# Mutating a minibinder against CcmA

The target is the cell shape determination protein CcmA from Desulfuribacillus, possibly one domain of it: MFKKAAQRVDKVDTVVGPGTEFEGSIKATGIVRIDGKLKGSIETTGDIIIGDQGEVTADVDASNITIAGKIRGNISVKDKTTILQKGVVEGDIDTKSIVIEEGATFKGKCVMGEERKHSSNNQNNQNNKGGKSKAS

The starting binder has 91 residues: SKFKPVELDGGARIEFEFPNDAKNREEAERLAREAREEHLDFARRLMENQVREQGDTPEARRREQRRLRRMERQIERNYEEELREIRRKYQ

A model of the two together, with the target as the first chain:
């Protein structure tokens, strides 16, 4: 069977084109594509695509994100984050899985899978106790 | 905050954070150790993620394991550099 899963690609998407500078919030249910400058937030039940001319300073929430351009902010993604070869991400990513292609840069923290923002309570030893870490 | 890079194959890189707002040397060293553990944990999970994305074959697993070892060595080197900087700052 050659048919890929029918995604919602046929839904009309929101596009911020090259040369546009937008400040504000986007809430959508389909694919949001940013090829220009955006500051603020993006929330969609679908996917976000940041094109190679895109420059986004925003917190984002989506099912998947693909980044060919630049984004700074907190990225919350339910499934997959892909940083393409010229993509630059600065900030924290919460995602189920991540693909970082050659040439991509990620600067920040990434948490994959269900997560442990409160799991800092791991005081115990979890390492080999061999006789080293003792020295406080 | 301060970031130190780990380079992946093909020129990709990840810059890992070391906090630099500690009030004294002991706190700085503790935060650096915690950051190191977070960086290692991420690198290990990234390896498993990459193996799964490549179909979880023996070849993918061997390649990603070698990549992980290189990341771990760089993470350790970055940590040692961070400790030296901390000791210089609070001497």
């Amino acid at each position: 069977m050659f048919k890929k899963a029918a995604q919602r690609v046929d839904k009309v998407d929101t596009v911020v084109g090259p040369g546009t500078e937008f400040e504000g919030s986007i809430k959508a249910t389909g694919i949001v594509r940013i090829d220009g400058k955006l500051k603020g937030s993006i929330e969609t039940t679908g996917d976000i695509i940041i094109g190679d001319q895109g420059e986004v300073t925003a917190d984002v929430d989506a099912s998947n994100i693909t980044i060919a351009g630049k984004i700074r902010g907190n990225i919350s993604v339910k499934d997959k984050t892909t940083i393409l070869q010229k993509g630059v991400v600065e900030g924290d990513i919460d995602t189920k899985s991540i693909v970082i292609e050659e040439g991509a840069t990620f600067k920040g923290k990434c948490v994959m899978g269900e997560e442990r923002k409160h799991s800092s309570n791991n005081q115990n030893n979890q390492n080999n106790k061999g006789g080293k870490s003792k020295a406080s | 905050s301060k970031f130190k890079p780990v380079e992946l194959d093909g020129g990709a890189r990840i810059e890992f954070e070391f906090p630099n707002d500690a009030k004294n040397r002991e706190e700085a060293e503790r935060l650096a150790r915690e950051a190191r553990e977070e960086h290692l944990d991420f690198a290990r999970r990234l390896m498993e993620n990459q193996v799964r994305e490549q179909g979880d074959t023996p070849e993918a697993r061997r390649r990603e394991q070698r990549r992980l070892r290189r990341m771990e060595r760089q993470i350790e080197r970055n940590y040692e550099e961070e400790l030296r900087e901390i000791r210089r700052k609070y001497q």

The site lies mainly along the target's strands and connecting loop from Lys96 to Met112, with Lys80 alongside. The binder's second strand pairs with the backbone around the target's Phe106, while its first helix lies across the target's Ile98, Cys110 and Met112.

Every structure and binding effect here is a computed prediction, not an experimental finding. Each design mutates the incumbent, the best binder so far, and is compared with it.

## p.Gln50Leu

Does p.Gln50Leu strengthen binding to the target? No, predicted binding gets weaker. The binder's Gln50, on the first helix, only grazes the target's Ile98, and with leucine the complex cannot be modelled confidently. Leucine might seem a natural neighbour for isoleucine, but it gives up an amide that may matter here.

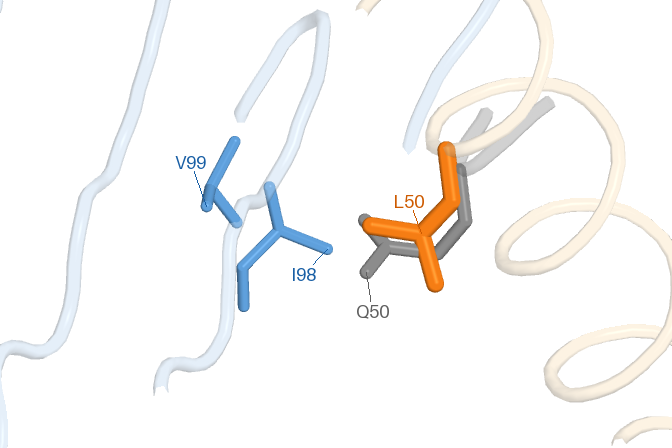
The site of p.Gln50Leu with target Ile98 and Val99, showing the old side chain in gray, the new one in orange and target residues in blue. Only one of the repeated predictions is pictured each time, with dashes for its possible hydrogen bonds; the text counts only contacts that most of the models share.

## p.Glu38Gly

Is p.Glu38Gly tolerated without loss of affinity? No, affinity is predicted to fall. The binder's Glu38 forms a salt bridge with the target's Lys109, and the mutant has no reliable placement. Glycine removes the charge and also tends to destabilize helices, so either effect could be responsible.

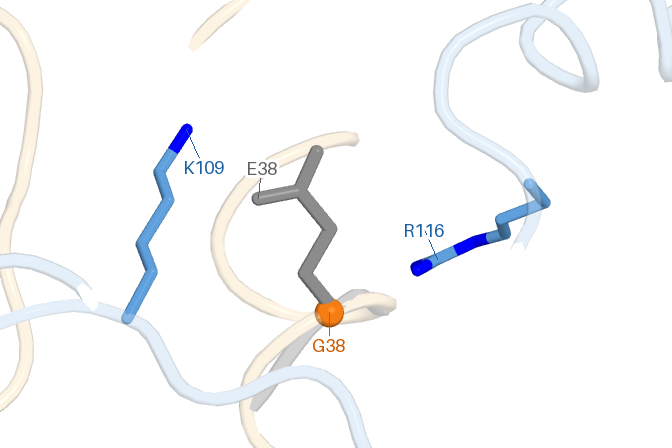
The p.Glu38Gly variant laid onto the earlier pose, with target Lys109 and Arg116.

## p.Phe42Asp

Does p.Phe42Asp undermine what the incumbent already does well? Yes, the prediction is for poorer binding. The binder's Phe42 rests its ring against the target's Cys110 and Met112. With aspartate the pose becomes uncertain, probably because a short, charged side chain neither covers this nonpolar patch nor gives up its water easily.

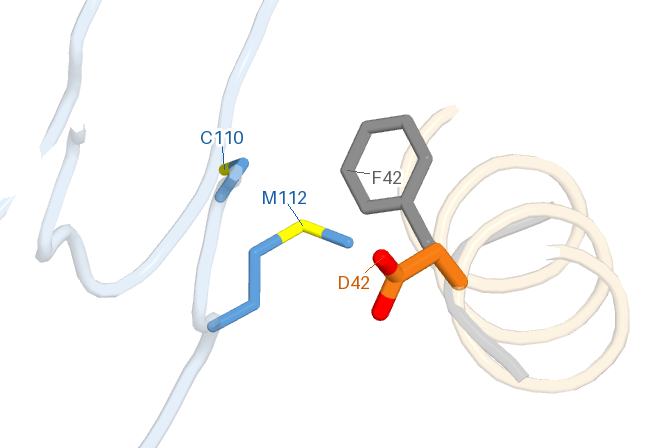
The p.Phe42Asp variant laid onto the earlier pose, with target Cys110 and Met112.

## p.Arg45Lys

Hypothetically, would p.Arg45Lys make the binder worse or better? Neither, as modelled. Arg45 on the binder's first helix brushes the target's Cys110 and Met112, while lysine brushes only Met112. Both are long and positive, and such light contact seems to ask for nothing particular to arginine. The incumbent keeps Arg45.

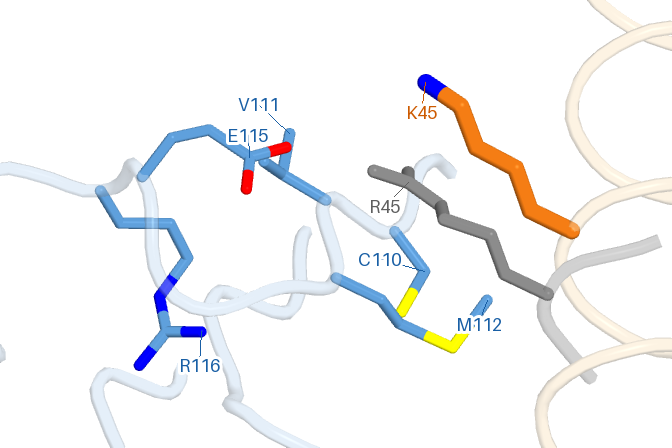
A close-up of p.Arg45Lys with target Cys110, Val111, Met112, Glu115 and Arg116.

## p.Ala12Asp

Does the p.Ala12Asp variant show enhanced affinity over the incumbent? No, its computed affinity is diminished. Ala12, on the binder's second strand, lightly meets the target from Ile100 to Ala104, and aspartate leaves the docking in doubt. A carboxylate may be unwelcome beside nonpolar Ile100 and acidic Glu101 and Glu102.

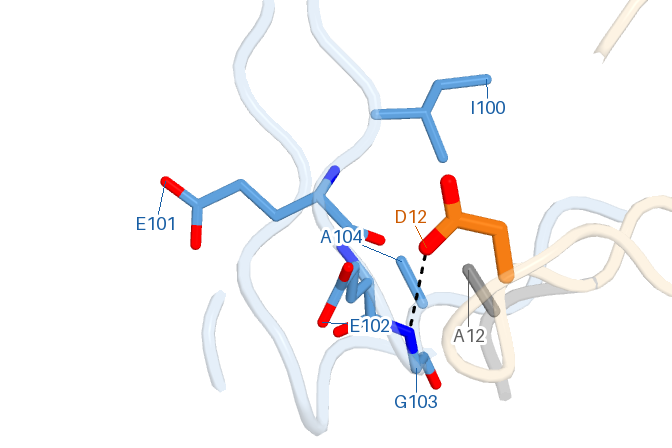
A close-up of p.Ala12Asp with target residues Ile100 through Ala104.

## p.Glu53Tyr

Would the binder bind better or worse after p.Glu53Tyr? Worse, the prediction suggests. Glu53 on the binder's first helix makes a salt bridge with the target's Lys80, and the tyrosine design yields no dependable complex. A bulky, neutral ring presumably cannot stand in for that pairing of charges.

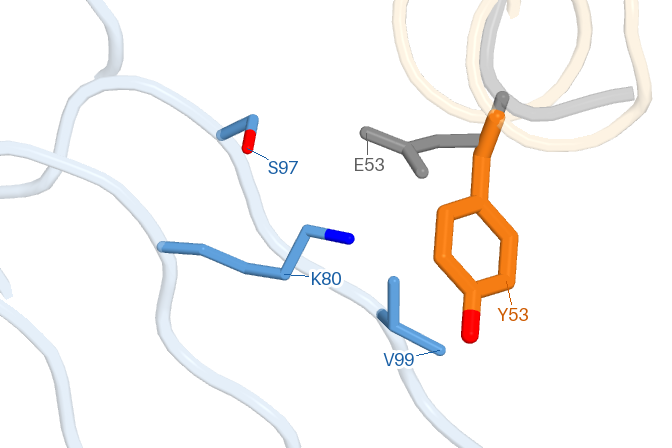
The p.Glu53Tyr variant laid onto the earlier pose, with target Lys80, Ser97 and Val99.

## p.Asn49Leu

Does p.Asn49Leu tighten the binder's hold? No, it is expected to loosen. Asn49, on the binder's first helix, sits against the target's Ser97 and Met112 and hydrogen-bonds to the backbone of Ile98. Leucine is similar in size, but its side chain cannot make that bond, which may be why no trustworthy pose emerges.

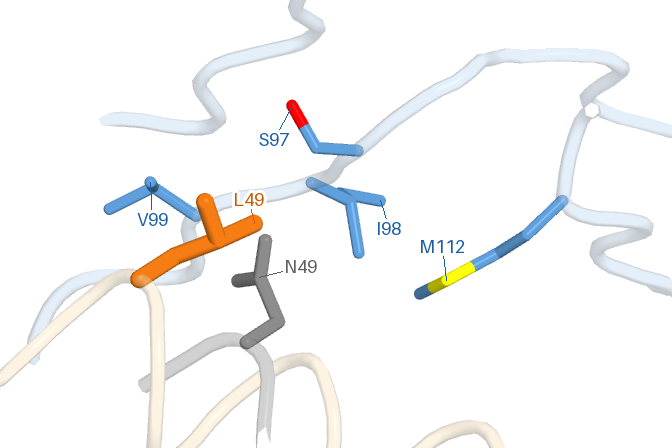
A close-up of p.Asn49Leu with target Ser97, Ile98, Val99 and Met112.

## p.Asn49Trp

Can the binder take p.Asn49Trp without losing affinity? No, modelled affinity drops, and the placement is again uncertain. Tryptophan can donate a hydrogen bond, but its large ring probably crowds the spot where asparagine reaches the target's Ile98 backbone.

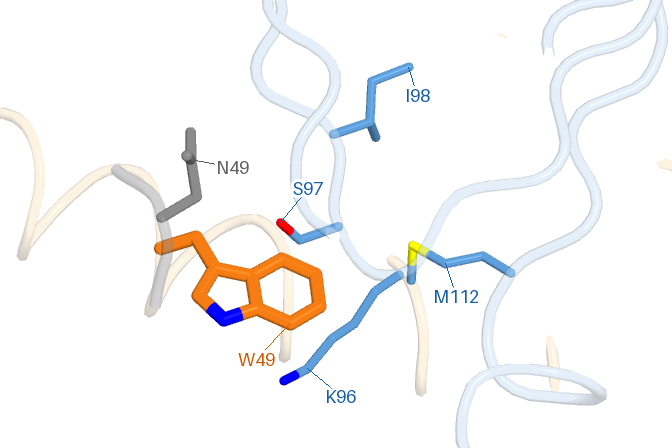
A close-up of p.Asn49Trp with target Lys96, Ser97, Ile98 and Met112.

## p.Ala12Ser

Does p.Ala12Ser undercut the incumbent's strengths? Yes, binding is predicted to suffer. Serine adds only a hydroxyl where alanine skims the target's Ile100 and the adjoining loop, yet the complex becomes doubtful. Since neutral serine and charged aspartate both fall short, the difficulty may be polarity in general.

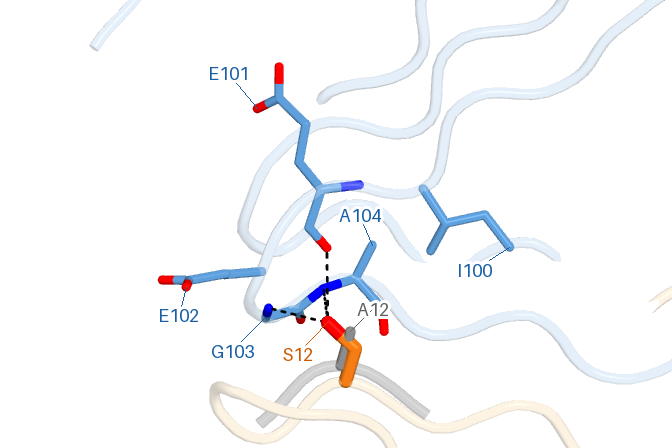
A close-up of p.Ala12Ser with target residues Ile100 through Ala104.

## p.Asn49Asp

Would p.Asn49Asp make this a worse binder or a better one? Better, by prediction. Aspartate keeps the contact with the target's Ser97 and the hydrogen bond to the Ile98 backbone, but leaves Met112. The pose shifts: the binder's Phe42 gains Ile98 and its Arg45 settles against Met112, although its Glu17 comes near the target's like-charged Asp92.

Set beside leucine and tryptophan, this suggests that position 49 needs a compact hydrogen-bond acceptor. The advantage over asparagine may come from the reseated helix, or from a negative charge suiting the region around the target's Lys96. This design becomes the incumbent.

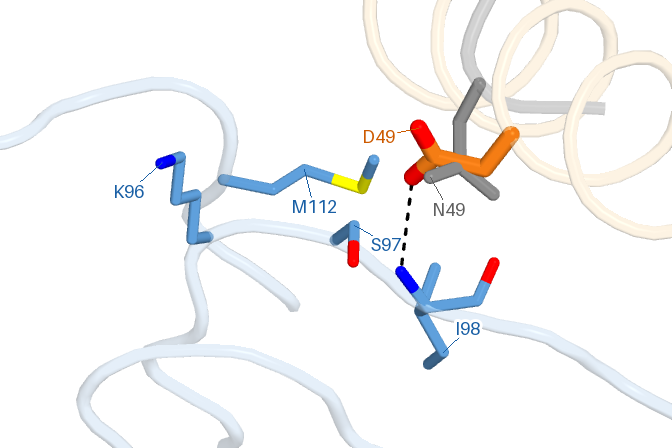
A close-up of p.Asn49Asp with target Lys96, Ser97, Ile98 and Met112.

## p.Gln50Asn

Does p.Gln50Asn enhance affinity over the incumbent? No, predicted affinity is greatly diminished. In the shifted pose, the binder's Gln50 lies against the target's Val99 and hydrogen-bonds to the backbone of Ile100. With asparagine, no convincing arrangement is found. Leucine earlier lacked the amide, and asparagine is a methylene shorter, so this position appears to need both polarity and reach.

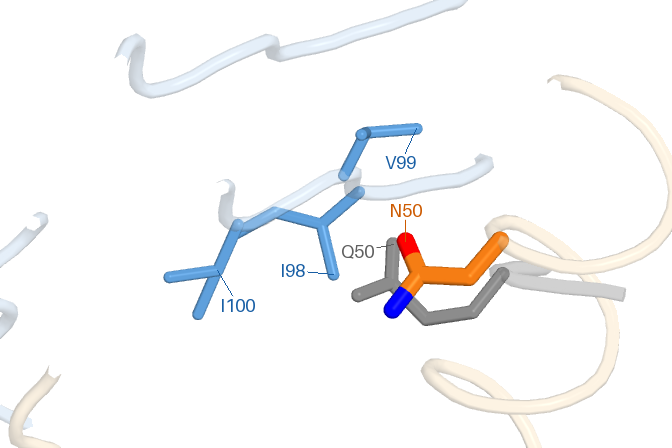
A close-up of p.Gln50Asn with target Ile98, Val99 and Ile100.

## p.Ala12Pro

Would binding be better or worse after p.Ala12Pro? Far better, as computed. The incumbent's Ala12 contacts the target's Glu102, whereas proline nestles against Ile100. The binder's Ile14 loses its own contact with Ile100, and its Gly10 loses a backbone hydrogen bond to the target's Gly103.

Proline often disrupts strands, but near the start of this one it may hold a useful bend. Unlike aspartate and serine, it also offers Ile100 a nonpolar surface. The mutation joins Asp49 in the new incumbent.

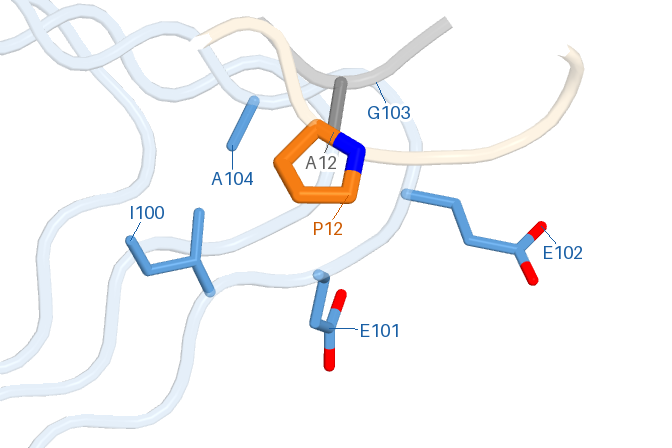
A close-up of p.Ala12Pro with target residues Ile100 through Ala104.

## p.Arg13Ser

Does p.Arg13Ser strengthen binding? No, modelled binding gets much weaker. Like arginine, serine at this position in the binder's second strand makes backbone hydrogen bonds to the target's Ala104 and Phe106 and touches Thr105. Elsewhere, the binder's Ile14 regains Ile100, while its Glu38 loses the salt bridge to Lys109. That loss may contribute, but the local contacts do not explain so large a fall.

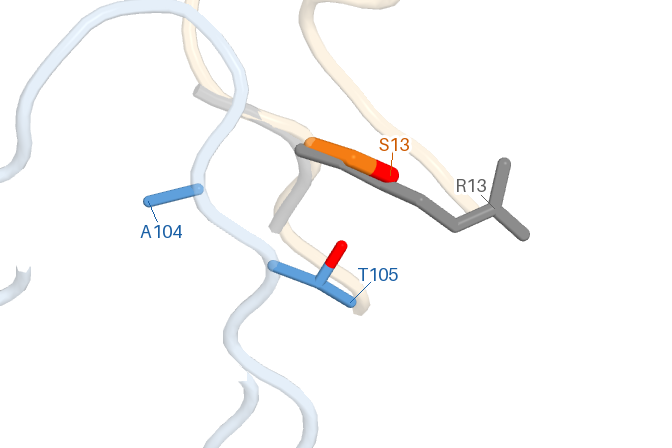
The site of p.Arg13Ser, with the old binder laid onto the new pose beside target Ala104 and Thr105.

## p.Phe3Met

Is p.Phe3Met tolerated with affinity intact? No, a large loss is predicted. Phe3, on the binder's first strand, leans on the target's Lys107, and methionine reaches both Lys107 and Gly108. The contacts alone do not account for the drop. A flat, rigid ring may suit the lysine better, or support the binder's own fold.

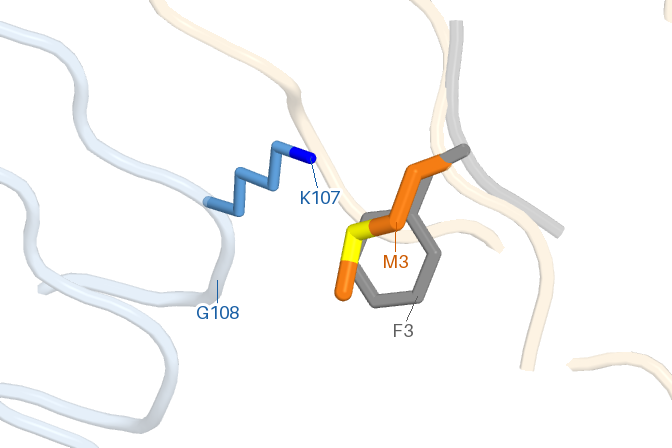
A close-up of p.Phe3Met with target Lys107 and Gly108.

## p.Leu46Arg

Does p.Leu46Arg undermine the incumbent? No, predicted binding keeps pace. Leu46 on the binder's first helix presses against the target's Ile98 and Ile100. Arginine preserves this packing and adds a hydrogen bond to the Ile100 backbone, a gain perhaps offset by the cost of bringing a charge to a nonpolar patch. The incumbent keeps Leu46.

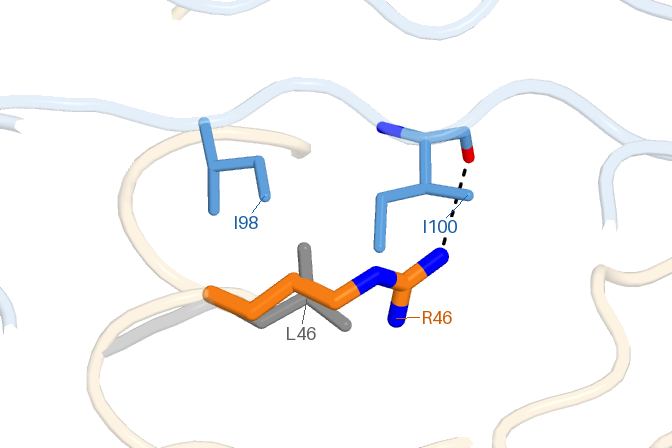
The site of p.Leu46Arg, with the old binder laid onto the new pose beside target Ile98 and Ile100.

## p.Arg67Lys

Would p.Arg67Lys leave the binder worse off or better off? Better off, according to the prediction. Position 67 is on the binder's second helix, and neither arginine nor lysine makes lasting contact with the target, so the contacts offer no explanation. This design becomes the incumbent.

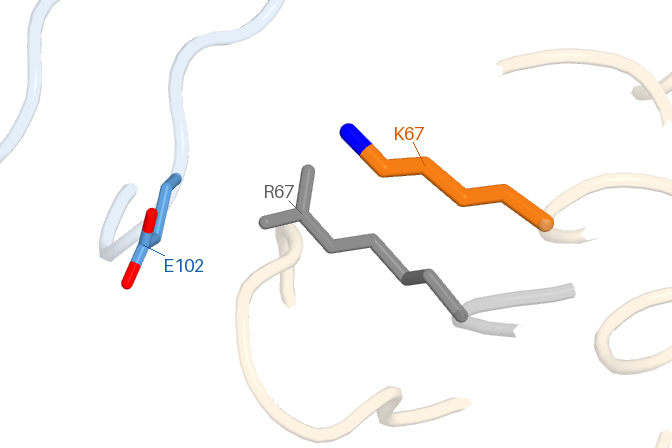
A close-up of p.Arg67Lys with target Glu102.

## What this target wants from a binder

The best design overall is p.Ala12Pro/p.Asn49Asp/p.Arg67Lys, with a confidently modelled interface and far better predicted binding than the starting design.

Its sequence is: SKFKPVELDGGPRIEFEFPNDAKNREEAERLAREAREEHLDFARRLMEDQVREQGDTPEARRREQRKLRRMERQIERNYEEELREIRRKYQ

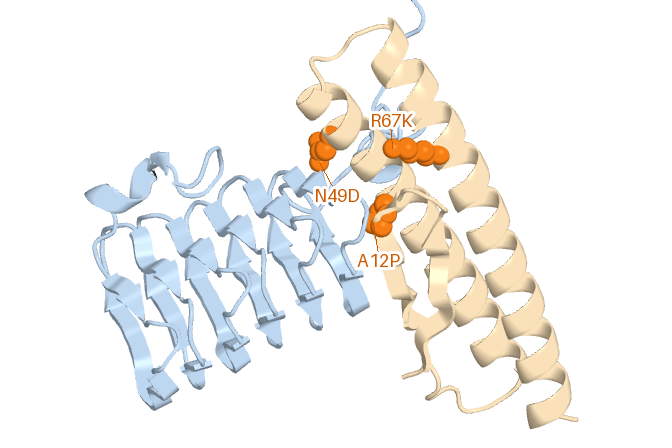
The whole final complex, with the target in pale blue, the binder in pale orange and side chains that differ from the start as orange spheres.

The predictions favor a binder that pairs with the target's exposed strand edge. Here the binder's Gly11, Arg13 and Glu15 make backbone hydrogen bonds to the target from Gly103 to Gly108. Side chains matter around this pairing too: arginine is much preferred to serine at binder position 13, and phenylalanine to methionine at position 3, against the target's Lys107.

They also favor nonpolar cover for the target's Ile98, Ile100, Cys110 and Met112, supplied by the binder's Pro12, Phe42 and Leu46. Position 46 can take arginine instead, and position 45 accepts lysine for arginine, at least in the starting design.

Along the first helix, the preferred polar groups are a short acceptor at 49 and a longer amide at 50, reaching the target's Ile98 and Ile100 backbone. Glutamates at binder positions 38 and 53 meet the target's Lys109 and Lys80. Lys67 is favored for reasons the interface does not reveal.

On these predictions, a designer should avoid polar side chains at binder position 12, an acid at 42, hydrophobic replacements at 49 or 50, a shortened amide at 50, and the loss of either salt-bridging glutamate.